# Designing a minibinder for a Chloroflexota peptidase A2 protein

The target is a peptidase A2 domain-containing protein from Chloroflexota.

Target sequence: MPNYDELKFPPAPVLELRISCPDSSPSSASVLALIDTGSDFSLAPERWLIEIGAPALRAASARGLWSDYRSVMLYLVDLHLDQGVLANIEVVGFSGDDPEDDQEMILGRNVLNKLIVLLDGPRLRSEVLQRRPLKF

Starting minibinder: QTVRLRFSAAEARRLFEEAAAKGPSRATTARQGGYRVYFWINKNGRPSVAVKYDDDDDDDDYYSYSAYFDDDDDGFYIDIRRLQ

Structure prediction before any mutation:
């Protein structure tokens, strides 16, 4: 199964995961999360966070692409990956896109720094490893 | 290793009441024993907590925890097991 999202140009690396409230059963539906090493934070559509009832922790300031700061809401979730659960992850609620509502979650460094991630660009595959490969 | 955090029952009730005043799924934060502890009332009206170790690097992969009031000593306890 390909792990890059080929609907983007160029194709973008994604991971499949589920989100839940802290210490709760995972949701029934998987989501795609963009792998973004350039982001300090992880983001999800705020609609998803509200629907699952994730606790809102506090407002914070986030820097946009135009170097402006804006107020965002931080939520606490568990992330369910094939290899296990990352508990109590802070995620920024994102909104402001068109009404089609097909945005992906973005995994930033607060999550990626907990993972060993293989990006195989020529094969358009991304994978979370349980252990470092013997040969790098 | 397991860790037990303790709040007095009165303090825990006050934190839950503060969270309830904010509305469902909005947390109030306290600190205890090197942990941040979040208190909120979920969308079903039930008290809920979560814990996060306060070293700020989004630390361990998983915690298992349970929380309860103990009528015998007027305490609210959170038992935490760190899982790798």

All structures and binding changes here are computational predictions, not experimental observations.

## The central strands and the loop around binder position 27

Taken on its own, W40I is predicted to strongly disfavor binding. W40, on the binder's third strand, rests against the target's P22 and P55. With isoleucine there, the complex cannot be modelled reliably. Proline rings stack well against aromatic faces, and a smaller, branched side chain probably cannot span both. The starting design remains the baseline, the best design so far.

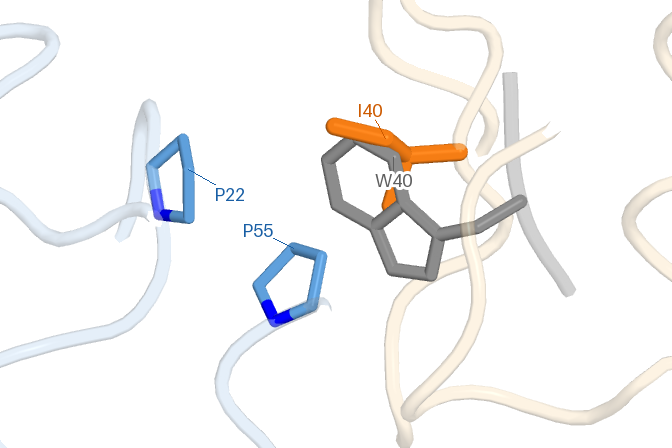
W40I beside target P22 and P55, with the old side chain in gray, the new one in orange and target residues in blue. These views use one predicted model apiece and draw its polar contacts as dashes; the text follows the consensus of the predictions, so the two can differ.

Under A27G/D57S, predicted binding is much worse, and the pair is dropped. The binder's A27 sits in a loop, forming a backbone hydrogen bond with target A56 and touching target L57. Binder D57, in another loop, only grazes target K114. The candidate has no dependable placement. Glycine may loosen the first loop and give up its hydrophobic contact, though D57S could share the blame.

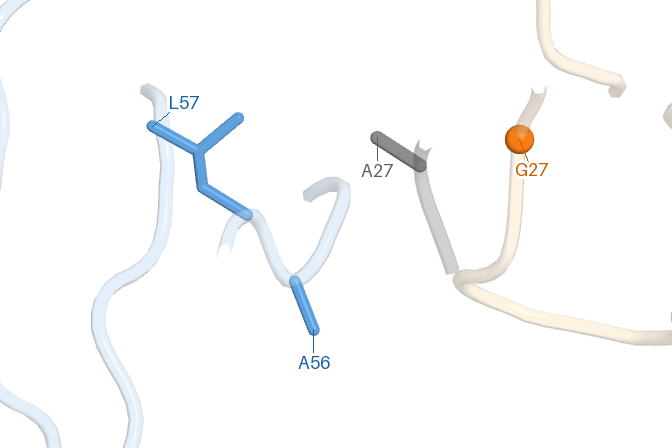
A27G with target A56 and L57.

With V51P/Y63E, modelled binding improves, making this the new baseline. Proline on the binder's fourth strand keeps valine's backbone hydrogen bond to target N88, while glutamate on the fifth gives up tyrosine's faint contact with target A87 and N88. Elsewhere, binder Y38 gains a hydrogen bond to target E90, binder K52 settles against that same glutamate, and binder Y62 leaves target V85. Proline may stiffen the backbone usefully, but neither mutation is tested alone.

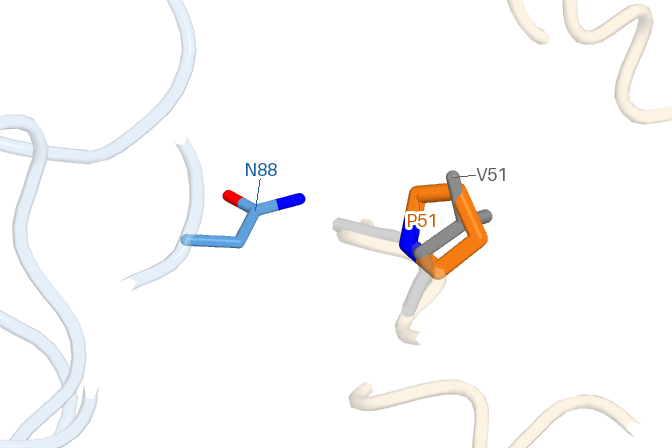
V51P next to target N88.

The predicted effect of A27T is unfavorable, so alanine stays. Threonine keeps the loop's backbone pairing with target A56, adds hydrogen bonds to the backbone of A56 and L57, and leans on P55. However, alanine's hydrophobic contact with L57 goes, as does the bond from binder Y38 to target E90. The added polar contacts apparently do not pay for fitting in a branched side chain.

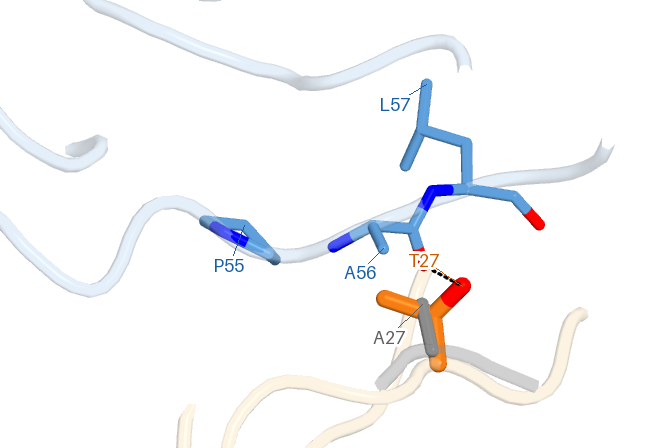
A27T among target P55, A56 and L57.

## Charged neighbors and the acidic loop

Taken together, R36N/D60Y/Q84N appears to favor binding in the model and becomes the baseline. R36, on the binder's third strand, has a salt bridge with target E90 but also lies near the positively charged target R58. Asparagine makes no steady contact, removing both attraction and repulsion. In the binder's loops, the new Y60 brushes target K114, and position 84 stays off the interface. Relief of the repulsion is a plausible cause, although the three mutations cannot be separated.

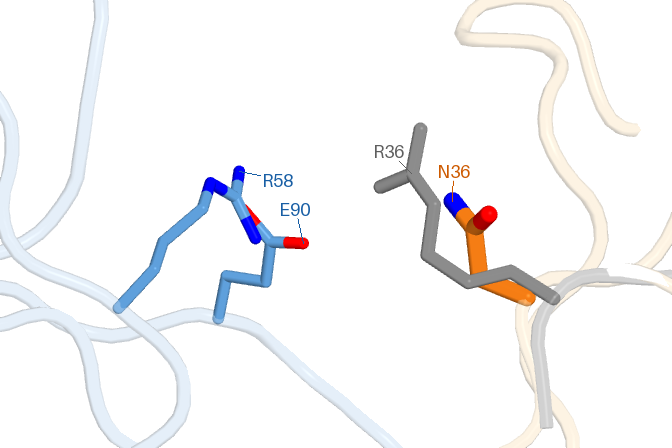
R36N near target R58 and E90.

Under D61T/Y62F, predicted binding is essentially unaffected. In the current baseline, the binder's loop residue Y62 lies against target G84 and V85, and phenylalanine extends that contact to L86. Position 61 touches the target only lightly either way. Binder D56 gains a salt bridge and a backbone hydrogen bond with target K114, while binder Y65 loses the hydrogen bond it has acquired with target N88. These shifts may cancel, and the baseline stands.

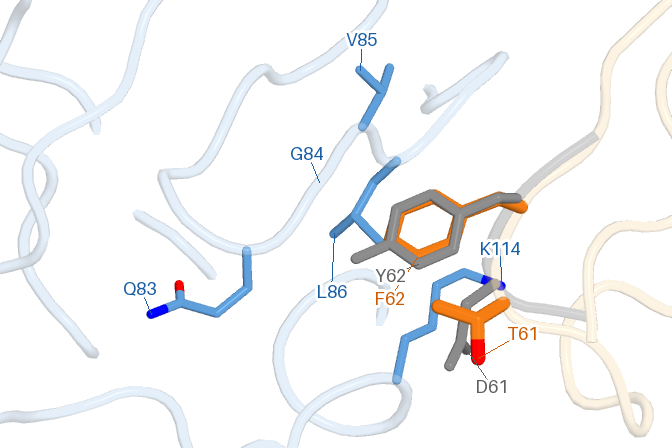
Y62F and D61T with target Q83, G84, V85, L86 and K114.

## The strands facing target P22, L76 and N88

With Y38D/A50S/K52R, modelled binding deteriorates sharply, and the candidate is set aside. Binder Y38 covers target L57 and L76 from the third strand. On the fourth, binder A50 meets target P22, and binder K52 bonds to the backbone of target N88 while lying along E90. No reliable complex emerges after the change. Aspartate is a poor partner for leucines, making Y38D a reasonable suspect, but not the only one.

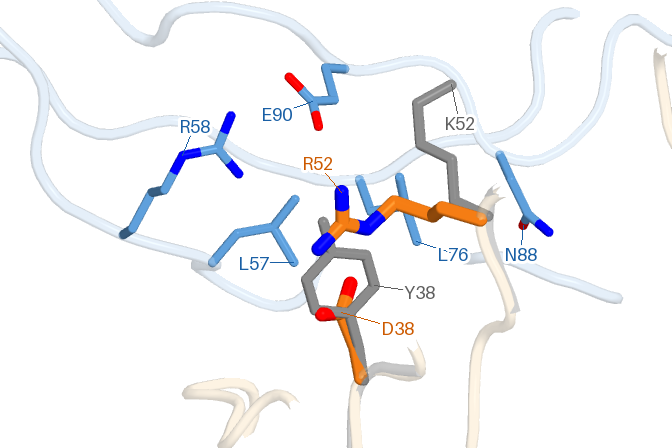
K52R and Y38D laid onto the earlier design's pose, with target L57, R58, L76, N88 and E90.

For A50T/K52R/Y65F, the predicted effect is strongly unfavorable, and none of the three is kept. Threonine reaches target L76 as well as P22. Arginine retains the bond to the target's N88 backbone and adds a salt bridge with E90. On the fifth strand, phenylalanine lacks the hydroxyl that lets Y65 bond to target N88, and its contact with target D23 fades. That loss, or crowding at binder position 50, may outweigh the gains.

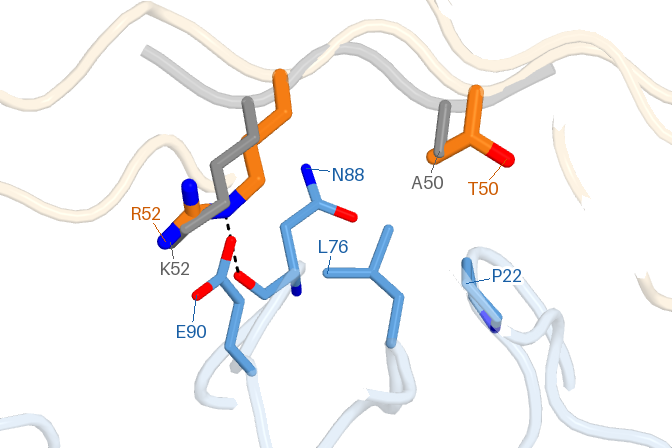
K52R and A50T with target P22, L76, N88 and E90.

As a pair, Y60R/Y62F appears binding-neutral in the model, leaving the baseline in place. Arginine gives up tyrosine's light touch on target K114, which binder D61 now lies against. Phenylalanine shifts from target G84 and V85 to N88, and binder Y65 loses its hydrogen bond to N88. This loop seems able to rearrange at little cost.

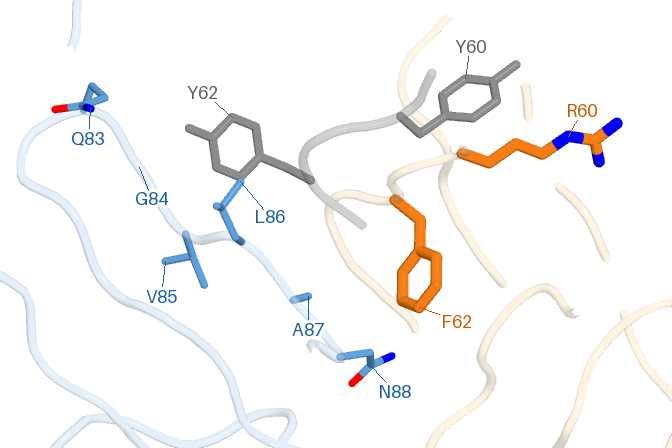
Y62F and Y60R with target Q83, G84, V85, L86, A87 and N88.

Under A50V, predicted binding is far worse, so alanine is retained. Valine keeps the contact with target P22 and adds L76, while binder W40 picks up target C21. Binder Y65 loses its bond to target N88, but that also happens in neutral candidates. The contacts alone do not explain so large a drop. One inference is that the space beside P22 is tight, and extra bulk disturbs how the strand sits.

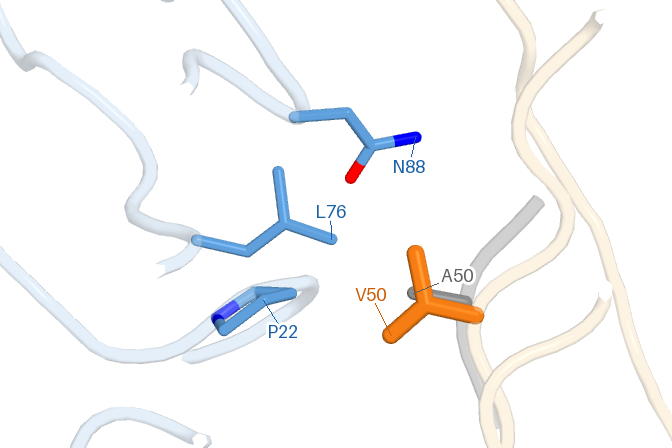
A50V with target P22, L76 and N88.

## The loop facing target E51

With Y38I/K43Y/K52R, modelled binding falls steeply, and the baseline is unchanged. The binder's loop residue K43 donates a hydrogen bond to the backbone of target E51, which tyrosine may be poorly shaped to reach. The candidate also replaces the aromatic ring over target L57 and L76, and the lysine beside target N88 and E90. Its position on the target is too uncertain to show which change matters most.

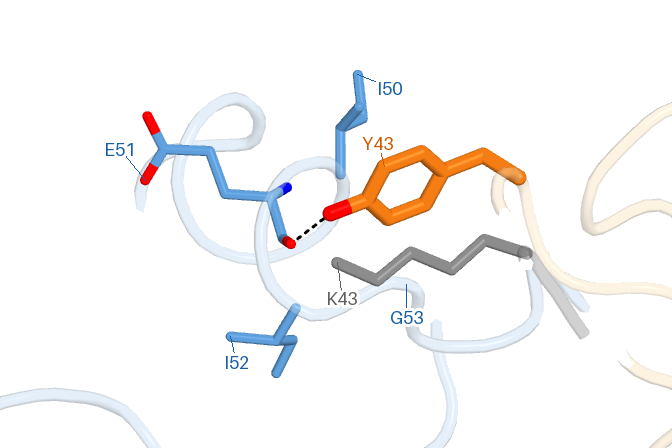
K43Y near target I50, E51, I52 and G53.

K43A/Y62D has a strongly unfavorable predicted effect and is discarded. Alanine cannot make lysine's hydrogen bond to the target's E51 backbone and has no steady contact. Aspartate trades tyrosine's fit against target G84 and V85 for a faint touch on V85 and L86, and binder Y65 loses its bond to target N88. Two separate loops lose their hold, so either mutation could be responsible.

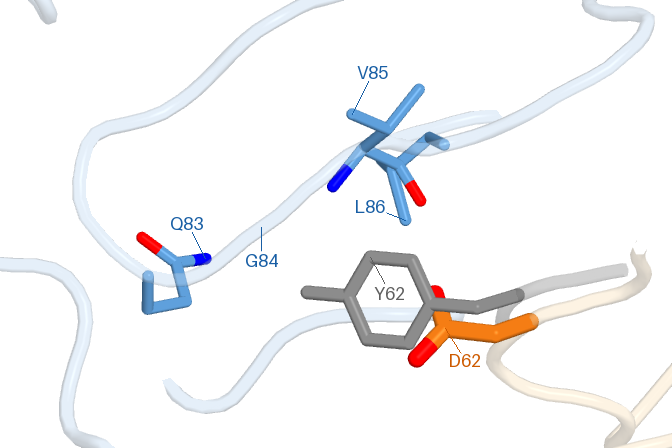
Y62D with target Q83, G84, V85 and L86.

## The surfaces around target A56 and P22

In combination, A27F/Y60R is expected to disfavor binding heavily, and it is not carried forward. The baseline's A27 tucks against target A56 and L57, while its Y60 just reaches target K114. The mutated binder finds no convincing placement. Since Y60R is tolerated alongside Y62F, suspicion falls on A27F, whose ring may be too large where the two backbones meet.

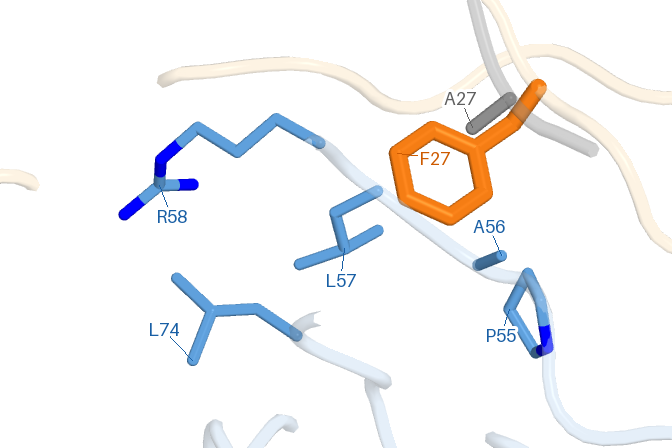
A27F laid onto the earlier design's pose, with target P55, A56, L57, R58 and L74.

Under R26M/A27G/A50Y, computed binding is much worse, and the baseline holds. The binder's loop residue R26 only skims target A56 and M73, but both alanines make close contacts. Glycine removes the methyl group facing target L57, and tyrosine puts a large ring beside target P22, where even valine is disfavored. Either could explain why no trustworthy complex is predicted.

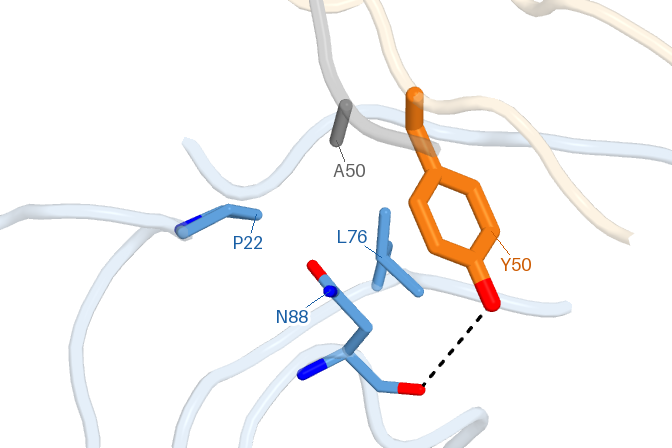
A50Y with target P22, L76 and N88.

With R26L/A27Q/A50M, predicted binding again deteriorates greatly, so these mutations are dropped too. Leucine replaces the lightly engaged arginine, and long side chains replace the alanines facing target L57 and P22. The model cannot settle on a bound arrangement. Glutamine and methionine are flexible, but both sites may simply lack room, which fits the single mutations there.

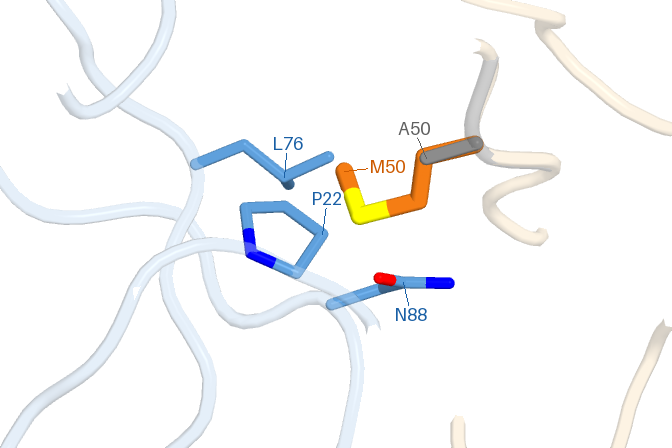
A50M laid onto the earlier design's pose, with target P22, L76 and N88.

## The binder's fifth strand and first helix

The predicted effect of Y60D/Y62D/E63Y is neutral, and the baseline stays. The new loop aspartates give up the touch on target K114 and most of the contact around target V85. Tyrosine at binder position 63 replaces a faint contact with target A87 by lying against N88 and hydrogen bonding to it, and binder Y65 also closes onto N88. Tolerance of Y62D here points to K43A as the earlier problem, though the new tyrosine may be compensating.

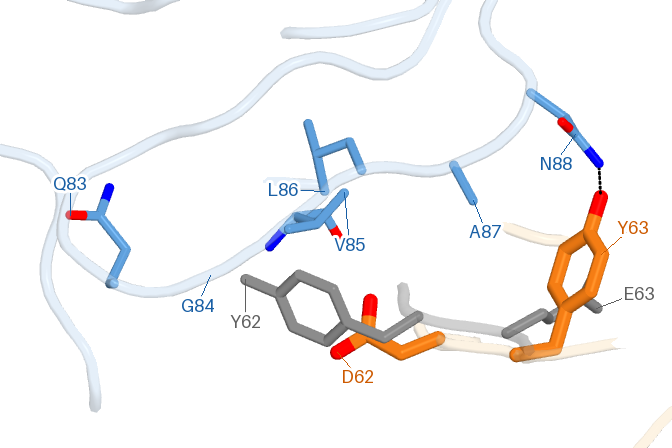
Y62D and E63Y with target Q83, G84, V85, L86, A87 and N88.

By itself, E63D appears binding-neutral in the model and is not adopted. Glutamate on the fifth strand only grazes target A87, and the shorter aspartate makes no steady contact, while binder Y65 moves against target N88. Keeping the charge and trimming a largely unengaged side chain seems to matter little.

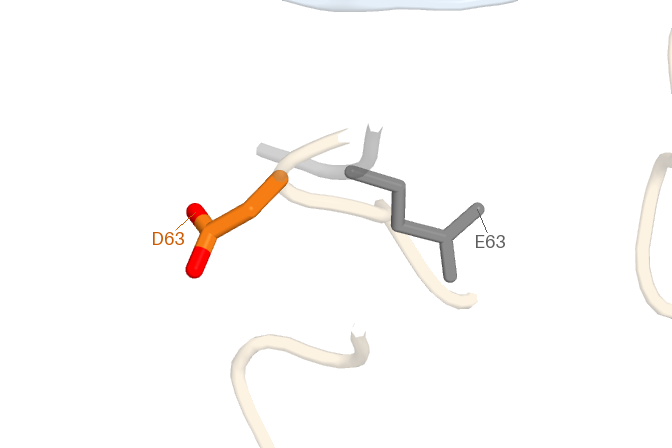
E63D, with no target residue close enough to draw.

Under L15A, predicted binding is better, and this becomes the baseline. Position 15 lies in the binder's first helix, and neither leucine nor alanine steadily contacts the target. Elsewhere, binder D59 gains a salt bridge with target K114, and binder Y65 nestles against target N88. The effect is presumably indirect, perhaps a small adjustment of the fold, but the contacts do not reveal how.

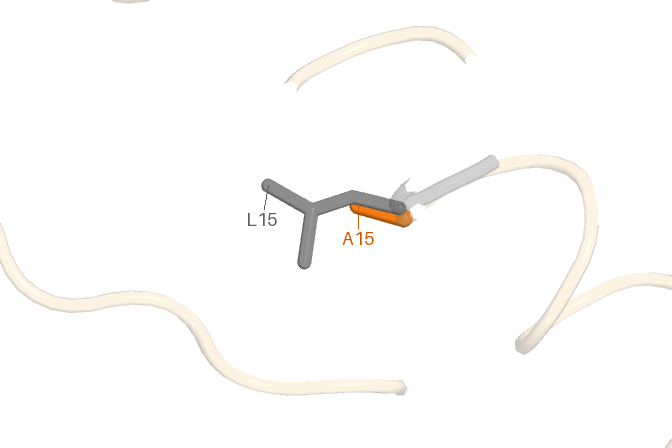
L15A, with no target residue close enough to draw.

## What this target wants

The best design combines L15A, R36N, V51P, D60Y, Y63E and Q84N. It is predicted to bind far better than the start, with a confidently modelled interface.

Final minibinder: QTVRLRFSAAEARRAFEEAAAKGPSRATTARQGGYNVYFWINKNGRPSVAPKYDDDDDDYDYESYSAYFDDDDDGFYIDIRRLN

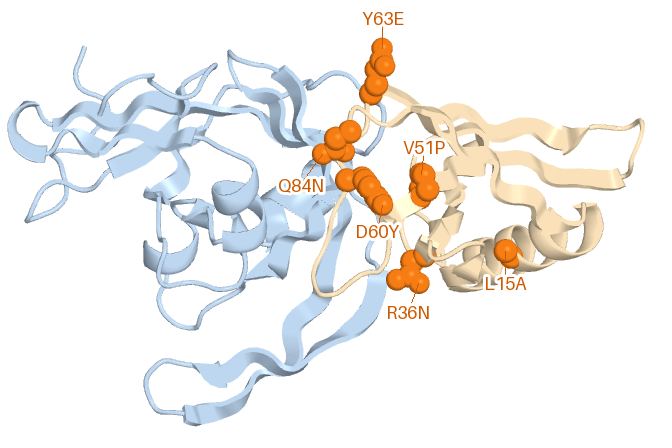
The final complex, with the target in pale blue, the binder in pale orange and side chains that differ from the start as orange spheres.

The predictions favor an aromatic center flanked by small side chains. Binder W40 spans target P22 and P55, and binder Y38 covers target L57 and L76, although only W40 is tested alone. Alanine is favored at binder positions 27 and 50, where every candidate with a replacement fares worse. Binder S25 and A27 also pair with the backbone of target A56.

Around that center, the modelled interface relies on polar contacts: binder K43 to the backbone of target E51, and binder P51, K52 and Y65 to target N88. The binder's acidic loop offers D59 and D61 to target K114, while binder positions 60 to 63 tolerate several substitutions. A neutral residue at binder position 36, near target R58, may also help.

The predictions argue against replacing the binder's W40 with a smaller aliphatic residue, enlarging either key alanine, or assuming that added contacts mean a better fit. They also suggest caution with the binder's K43 and K52, whose mutations appear only in poorly performing combinations.